Designing a minibinder against a DUF3140 domain

The target is a DUF3140 domain-containing protein from Actinomycetes: MAESHVSDELWEEFHAVVNMTSRELADWMVVEASDGGTAVAPDSPELEVGEQVVQILGKRRTDLTPDDIDTMRHVVEQVRTVRGDEPEPEAYDDDVRRMLMSFGHDPLKPAEA

The starting design is a helical minibinder of 76 residues: MRPETRMARLARALREANERIIREYEEAGKPIYRLLIRFNASALRRILAKYPDELTEEERREVEEELRKAEEALAQ

Predicted complex (target, then binder):
């Protein structure tokens, strides 16, 4: 029923999609919380999502819970949804980039050649 | 019909994903599903507020309907 171990496939997918380190993501979230441009009420879902990703990045693979695994799966799906099939976000629009970075994905990081 | 803009494609993708997440939330009630519904609603509201000219009237109404569904799900 509840699976206590993340599959190799999801583990690899998650870490390919989440290309920011936990430190990079946490630092970005501090900037977002203090930036009046997109900062929202204390219950901002954007900051809460980032916190979930940071918590997962801080765990050993063997310590991931079934709830963590559900979160990882949905993070991968959400990044793919926001990024879509576009080859590259053309302007990497501030709003699209911020949505992706909430999940630990920076679309402006170089892909492997 | 005119070509779908990038924001219209994003809004459609967010609406479709949110429909799935709402069903999962109604079935399991896990906090992550509720959080994702809130995220999707926030993103859709931002698209309406900042990019209204990138959506057709029909597309705007579809986003508004999704926001209503999200609010109903979150009220439970």
């Amino acid at each position: 029923m509840a699976e206590s171990h993340v599959s190799d496939e999801l583990w690899e997918e998650f870490h390919a999609v989440v290309n920011m380190t936990s430190r990079e993501l946490a630092d970005w979230m501090v900037v977002e919380a203090s930036d009046g441009g997109t900062a929202v009420a204390p219950d901002s879902p954007e900051l809460e999502v980032g916190e979930q990703v940071v918590q997962i990045l801080g765990k050993r693979r063997t310590d991931l819970t079934p709830d963590d695994i559900d979160t990882m799966r949905h993070v991968v799906e959400q990044v793919r949804t926001v990024r879509g099939d576009e080859p590259e976000p053309e302007a990497y629009d501030d709003d699209v980039r911020r949505m992706l970075m909430s999940f630990g994905h920076d679309p402006l990081k170089p892909a492997e050649a | 019909m005119r070509p779908e803009t990038r924001m219209a494609r994003l809004a459609r993708a967010l609406r479709e994903a949110n429909e799935r997440i709402i069903r999962e939330y109604e079935e399991a009630g896990k906090p992550i599903y509720r959080l994702l519904i809130r995220f999707n609603a926030s993103a859709l509201r931002r698209i309406l507020a900042k990019y209204p000219d990138e959506l057709t009237e029909e597309e705007r109404r579809e986003v508004e309907e999704e926001l209503r569904k999200a609010e109903e799900a979150l009220a439970q």

The site on the target is mostly helical. Hydrophobic P45, V49, V82, M99 and F103 lie among polar H74, Q78 and T81 and many acidic residues, including E46, E48, D70, E77, E86 and D95. The binder meets it mainly with helices 1 and 2. All structures and binding effects here are computed, not measured. Each step makes several swaps in the binder and is compared with the reference, the best design so far.

Step 1 is E19I+I32K+F39I+N40A. E19 has no steady contact, I32 rests on target T71, F39 lies against target P45, E46, M99 and F103, and N40 hydrogen-bonds to target Q78. The modelled interface deteriorates sharply. No reliable placement of the binder emerges, perhaps because aromatic packing and a hydrogen bond are removed together.

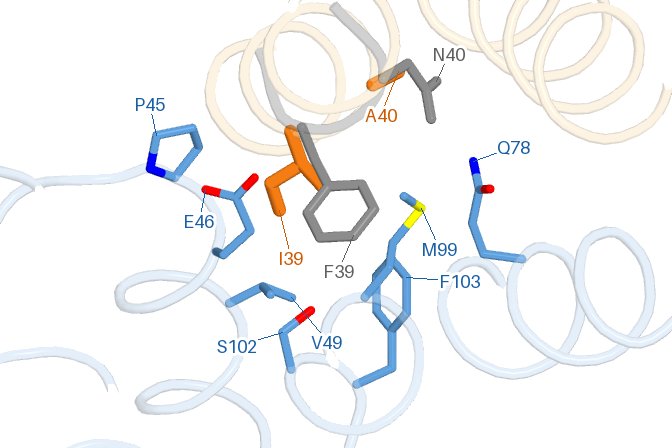
F39I and N40A near target P45, Q78, M99 and F103, with old side chains gray, new ones orange and target residues blue. Throughout, dashed lines are the polar contacts of just the one model drawn; the discussion ignores those that don't recur across predictions.

Step 2 is L10T+A13S+I21L+K30R. L10 packs against target V82 and M99, A13 and I21 graze target T81 and H74 respectively, and K30 forms salt bridges with target D67 and D70. The modelled interface deteriorates. R30 keeps the bridges and S13 settles on T81, but T10 only brushes V82. Threonine is probably too short and polar for this hydrophobic patch.

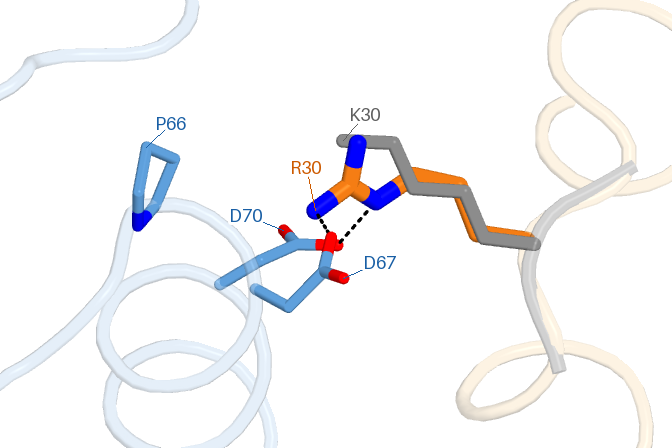
K30R beside target D67 and D70.

Step 3, L10A+A13E+S42Q, changes L10 and A13 again, along with S42, which hydrogen-bonds to target E46. The deterioration is large. Q42 keeps that bond and E13 packs on target T81, but A10 reaches neither V82 nor M99. Binder R9, L36 and A43 also lose contacts, suggesting that a gap at position 10 may unsettle the wider fit.

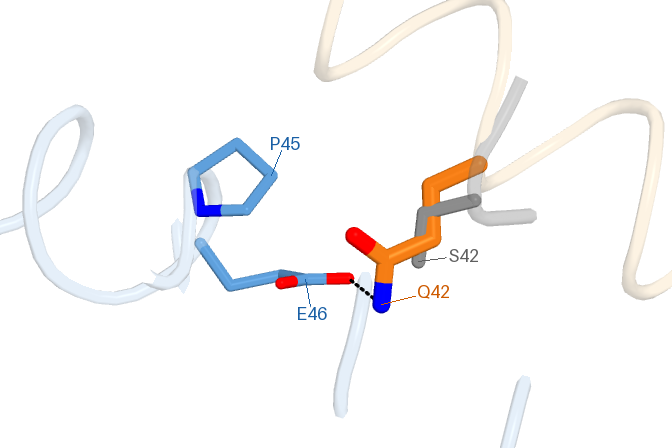
S42Q beside target P45 and E46.

In step 4, F39V+R46N replaces the broadly packed phenylalanine and an arginine that leans on target D95. Here the modelled interface deteriorates. N46 hydrogen-bonds to D95, while V39 keeps target P45 and F103 but loses E46 and M99. Binder L10 loses M99 too, so poorer coverage of that methionine is a likely cost.

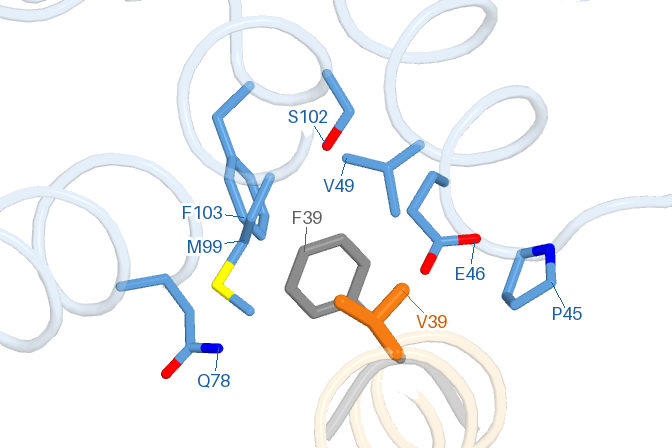
F39V among target P45, E46, M99 and F103.

Step 5 is A17K+R46L. A17 hardly reaches target T81, and R46 lies against target D95. The modelled interface improves, and this design becomes the reference. K17 packs on T81 and forms a salt bridge with target E77, as binder R20 now does, while L46 still rests on D95. Lysine plausibly suits this spot because its carbon chain covers the threonine while its charge reaches the acid, though the two swaps are not tested apart.

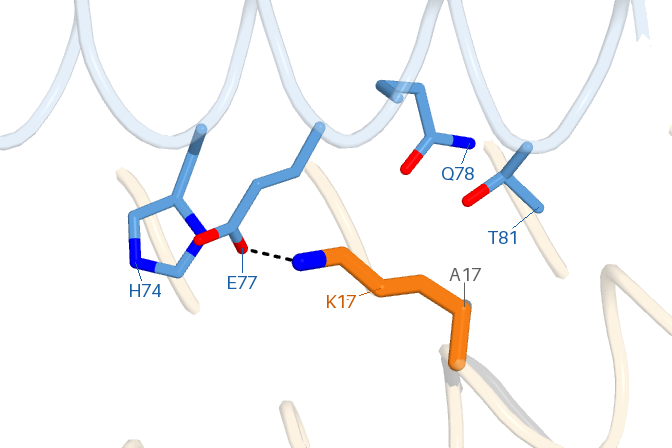
A17K beside target E77 and T81.

Step 6 is M7F+L10D+N40M. M7 lightly touches target D93 and V96, L10 covers target V82 and M99, and N40 bonds to target Q78. A severe deterioration follows, with no dependable pose. Burying an aspartate against hydrophobic residues would be costly, and methionine cannot replace the amide's hydrogen bonding.

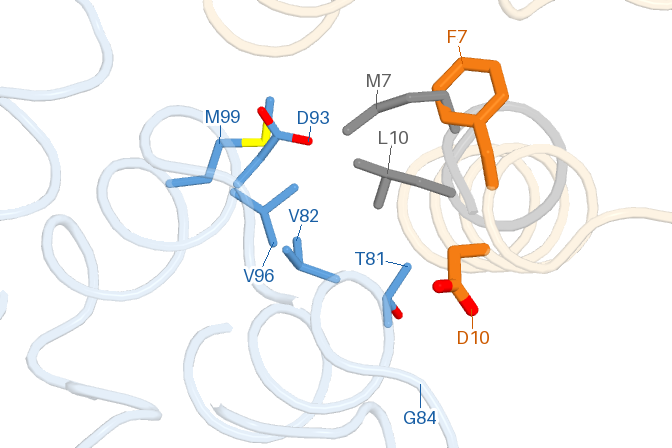
L10D and M7F, laid onto the earlier design's pose, near target V82, D93, V96 and M99.

Step 7 is I21Q+K30M+L35F+F39Y. I21 grazes target Q78, K30 pairs with target D67 and D70, L35 packs on target P45, E48 and V49, and F39 spans P45 to F103. The modelled interface deteriorates greatly. Q21 makes little contact, M30 gives up the salt bridges, and F35 keeps only E48. Y39 hydrogen-bonds to the backbone of target M99 but leaves P45. The new bond apparently cannot repay the lost packing and charge pairing.

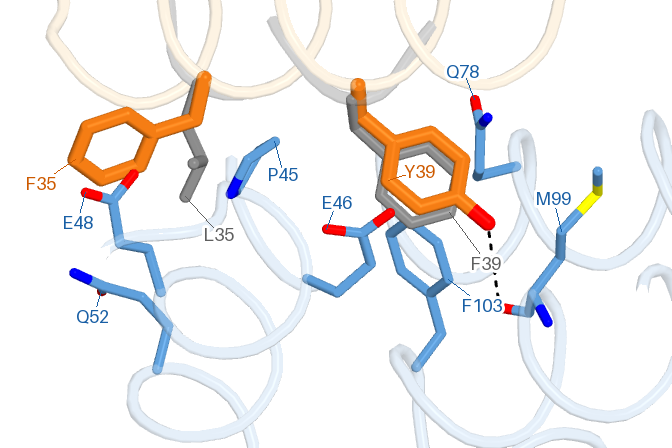
F39Y and L35F near target P45, E48, M99 and F103.

Step 8 is L14R+K17T+Y51H. L14 skims target Q78, T81 and V82, K17 engages target E77 and T81, and Y51 packs on and hydrogen-bonds to target D95. The result is a large deterioration. H51 still bonds to D95, but T17 has no charge to offer E77. R14 bonds to Q78 while binder N40 loses its own bond there, so the arginine may be displacing it.

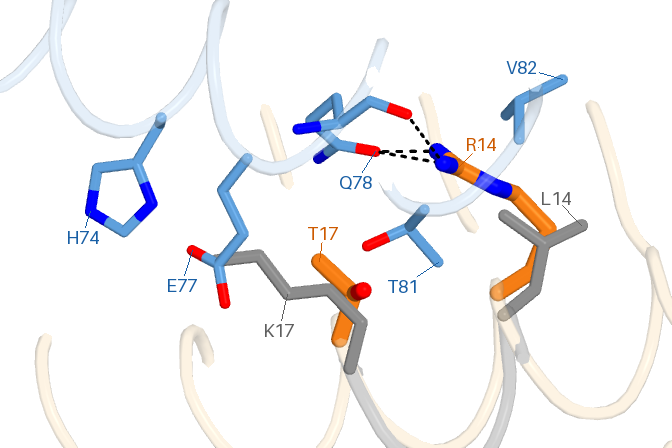
K17T and L14R near target E77, Q78, T81 and V82.

Step 9 is R9M+L10E+L14I+N40Q. R9 hydrogen-bonds to the backbone of target V82, L10 packs on V82 and M99, L14 lies loosely nearby, and N40 bonds to target Q78. The modelled interface deteriorates badly, and the pose becomes uncertain. As in step 6, an acid at position 10 is a suspect, but both designs also replace N40.

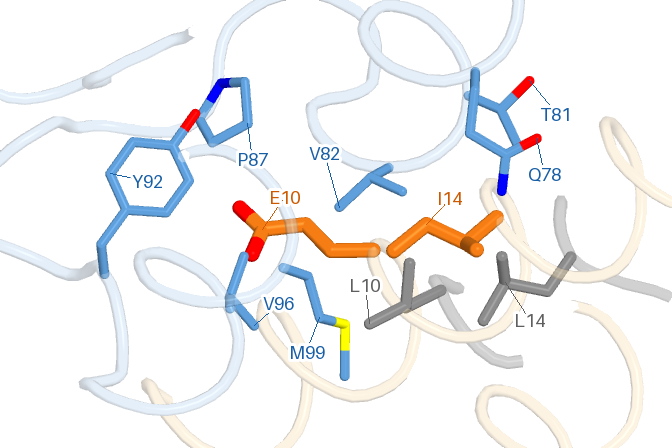
L10E and L14I, laid onto the earlier design's pose, near target Q78, V82 and M99.

Step 10, M1S+E4M+R12K+V63I, changes residues with no steady hold on the target. The modelled interface improves, and the swaps enter the reference. The new residues make no steady contact either, so contacts do not explain the gain.

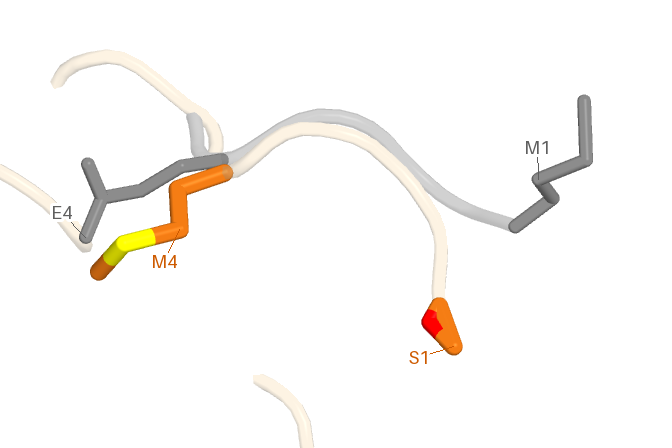
M1S and E4M, with no target residue close enough to draw.

Step 11 is R6H+A13D+L14Y. R6 lies against target E86, while A13 and L14 sit lightly by target T81. The modelled interface deteriorates steeply. H6 merely grazes target V96, D13 stays loose, and binder R9 loses its salt bridge to E86. Y14 packs on target T81, V82 and M99, but binder L10 comes off M99. Crowding by the ring and less positive charge facing an acidic surface could both contribute.

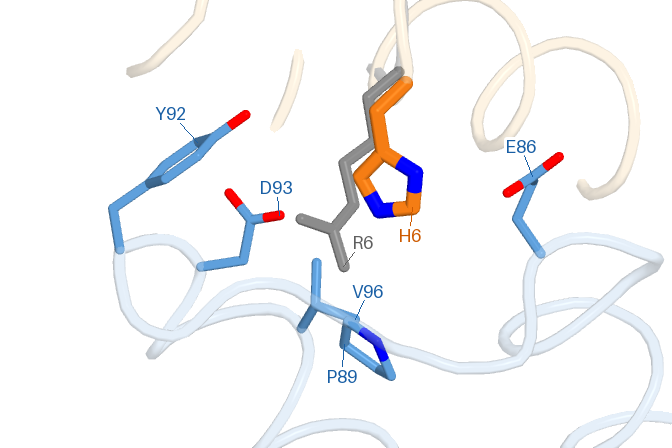
R6H near target E86 and V96.

Step 12 is L14F+I32L+L46I. L14 skims target Q78, T81 and V82, I32 rests on target T71, and L46 on target D95. The modelled interface deteriorates. F14 now packs on V82 and M99, L32 adds target D70, and I46 adds M99. Yet binder L10 again loses M99, which suggests that a ring at position 14 competes for its space.

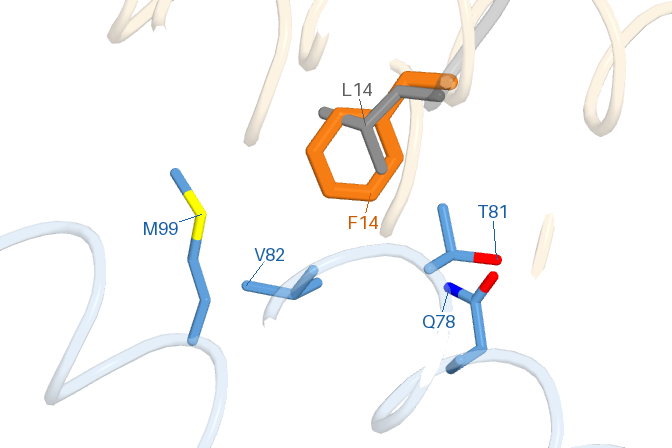
L14F near target V82 and M99.

Step 13 is Y33A+R60K+E66Q. Y33 packs against target H74, and the other two, in helix 3, have no steady contact. This time the modelled interface improves, giving a new reference. None of the new residues holds the target, although binder R6 gains a hydrogen bond to the backbone of target A91. The tyrosine seems dispensable, but the cause of the gain is unclear.

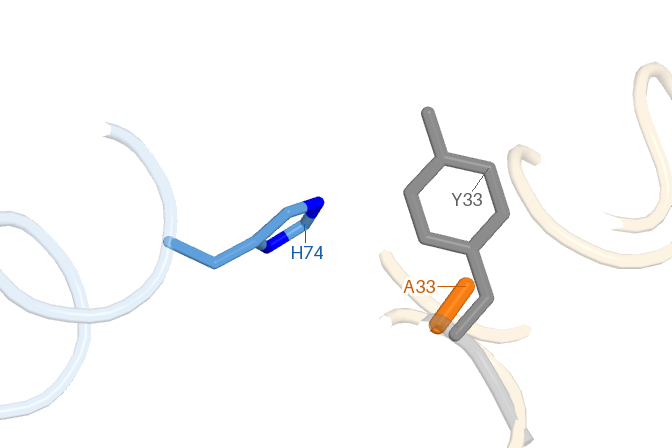
Y33A beside target H74.

Step 14 is L35M+A43K. L35 covers target P45, E48 and V49, and A43 sits against target M99. The modelled interface deteriorates. K43 keeps M99 and gains a salt bridge to target E46, but M35 leaves P45 and V49, touching E48 and Q52 instead. Branched leucine probably fits that patch better, and contacts lost by binder R6 and K17 hint at a wider shift.

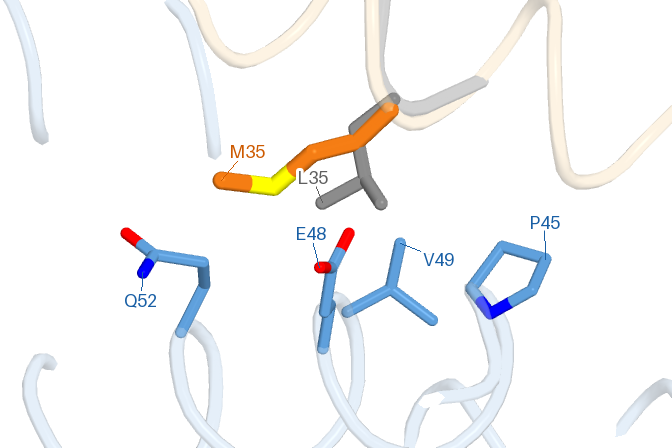
L35M near target P45, E48, V49 and Q52.

Step 15 is A13G+K30F+Y51F. A13 grazes target T81, K30 pairs with target D70, and Y51 hydrogen-bonds to target D93 and D95. The outcome is a deterioration. F30 trades the salt bridge for packing on target H74, binder E24 loses its bond to that histidine, and F51 scarcely meets the aspartates. The lost charge pair may matter, and glycine may loosen helix 1.

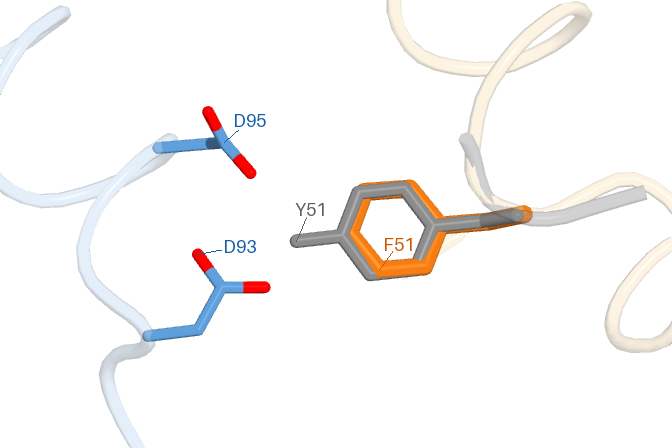
Y51F beside target D93 and D95.

Step 16, N40F+S42K+Y51F, replaces hydrogen-bond partners of target Q78, E46, and D93 and D95, respectively. The modelled interface deteriorates heavily. K42 forms a salt bridge with E46, F51 is again loose, and F40 only packs against Q78. Binder K17 also loses target E77. The bulky ring may push the binder out of position while leaving the glutamine without its partner.

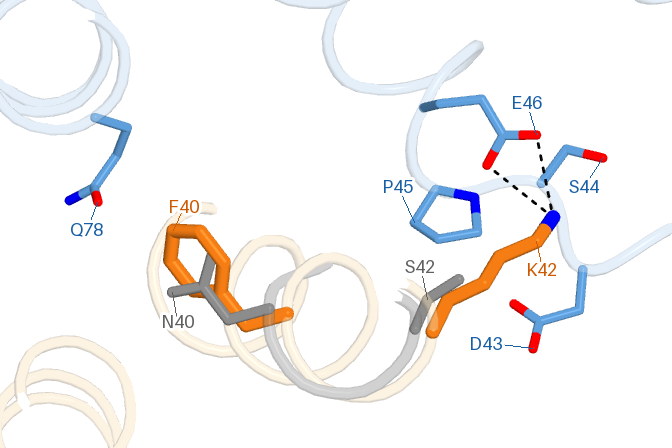
S42K and N40F near target P45, E46 and Q78.

Step 17 is E24T+Y51A. E24 hydrogen-bonds to target H74, and Y51 to target D93 and D95. The modelled interface is essentially unchanged, and the reference stays. Neither new residue keeps a steady contact, so these bonds seem to add little, possibly because water serves as well. Losing Y51's bonds is therefore unlikely to explain steps 15 and 16.

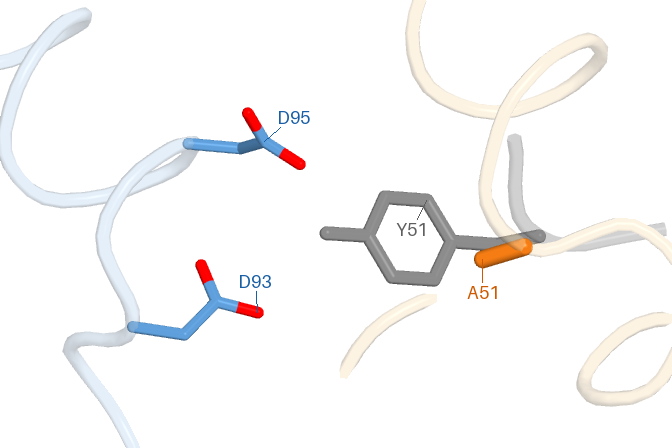
Y51A beside target D93 and D95.

Step 18 is K50I+Y51I. K50 packs on target D95 and forms a salt bridge with it, next to Y51's hydrogen bonds. The modelled interface deteriorates sharply. I50 keeps only the packing, I51 has no steady contact, and binder L10 and K17 lose target M99 and T81, respectively. Since Y51 could be spared in step 17, the lost salt bridge is the likelier cause, although isoleucine may itself suit the loop at 51 poorly.

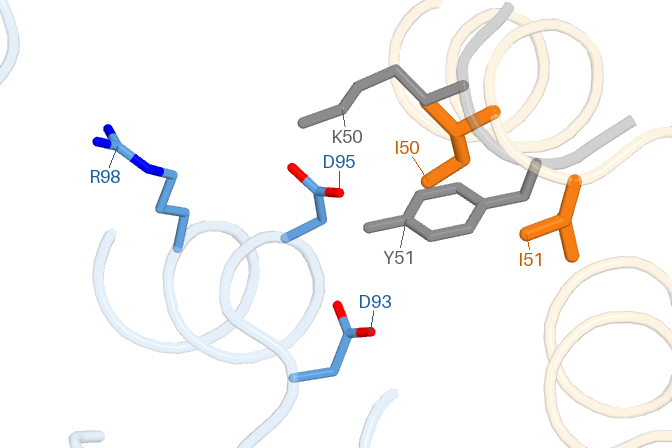
K50I and Y51I near target D93, D95 and R98.

The best design is the reference from step 13, and its modelled interface is confidently placed and greatly improved over the start. It carries M1S+E4M+R12K+A17K+Y33A+R46L+R60K+V63I+E66Q: SRPMTRMARLAKALREKNERIIREYEEAGKPIARLLIRFNASALRLILAKYPDELTEEEKREIEEQLRKAEEALAQ

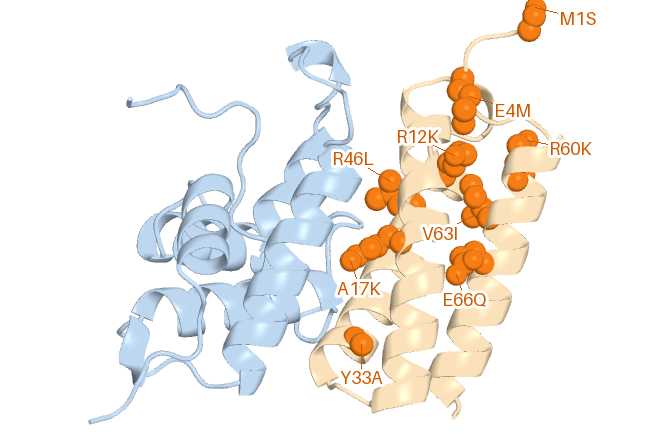
The final complex, with the target pale blue, the binder pale orange and side chains that differ from the start as orange spheres.

The predictions favor a closely fitted hydrophobic center, although grouped swaps make each position's role an inference. That means leucine at binder position 10 against target V82 and M99, leucine at 35 against target P45 and V49, and phenylalanine at 39 across target P45, M99 and F103. They also favor asparagine at 40 bonding to target Q78, since every design that replaces it deteriorates sharply.

Around this center, the predictions favor positive side chains facing the target's acids: binder R6 and R9 at E86, K17 at E77, K30 at D70 and K50 at D95. Binder Y33, E24 and Y51 appear less important. They disfavor small or acidic residues at 10, rings or arginine at 14, smaller side chains or tyrosine at 39, and new contacts gained at the expense of the central packing.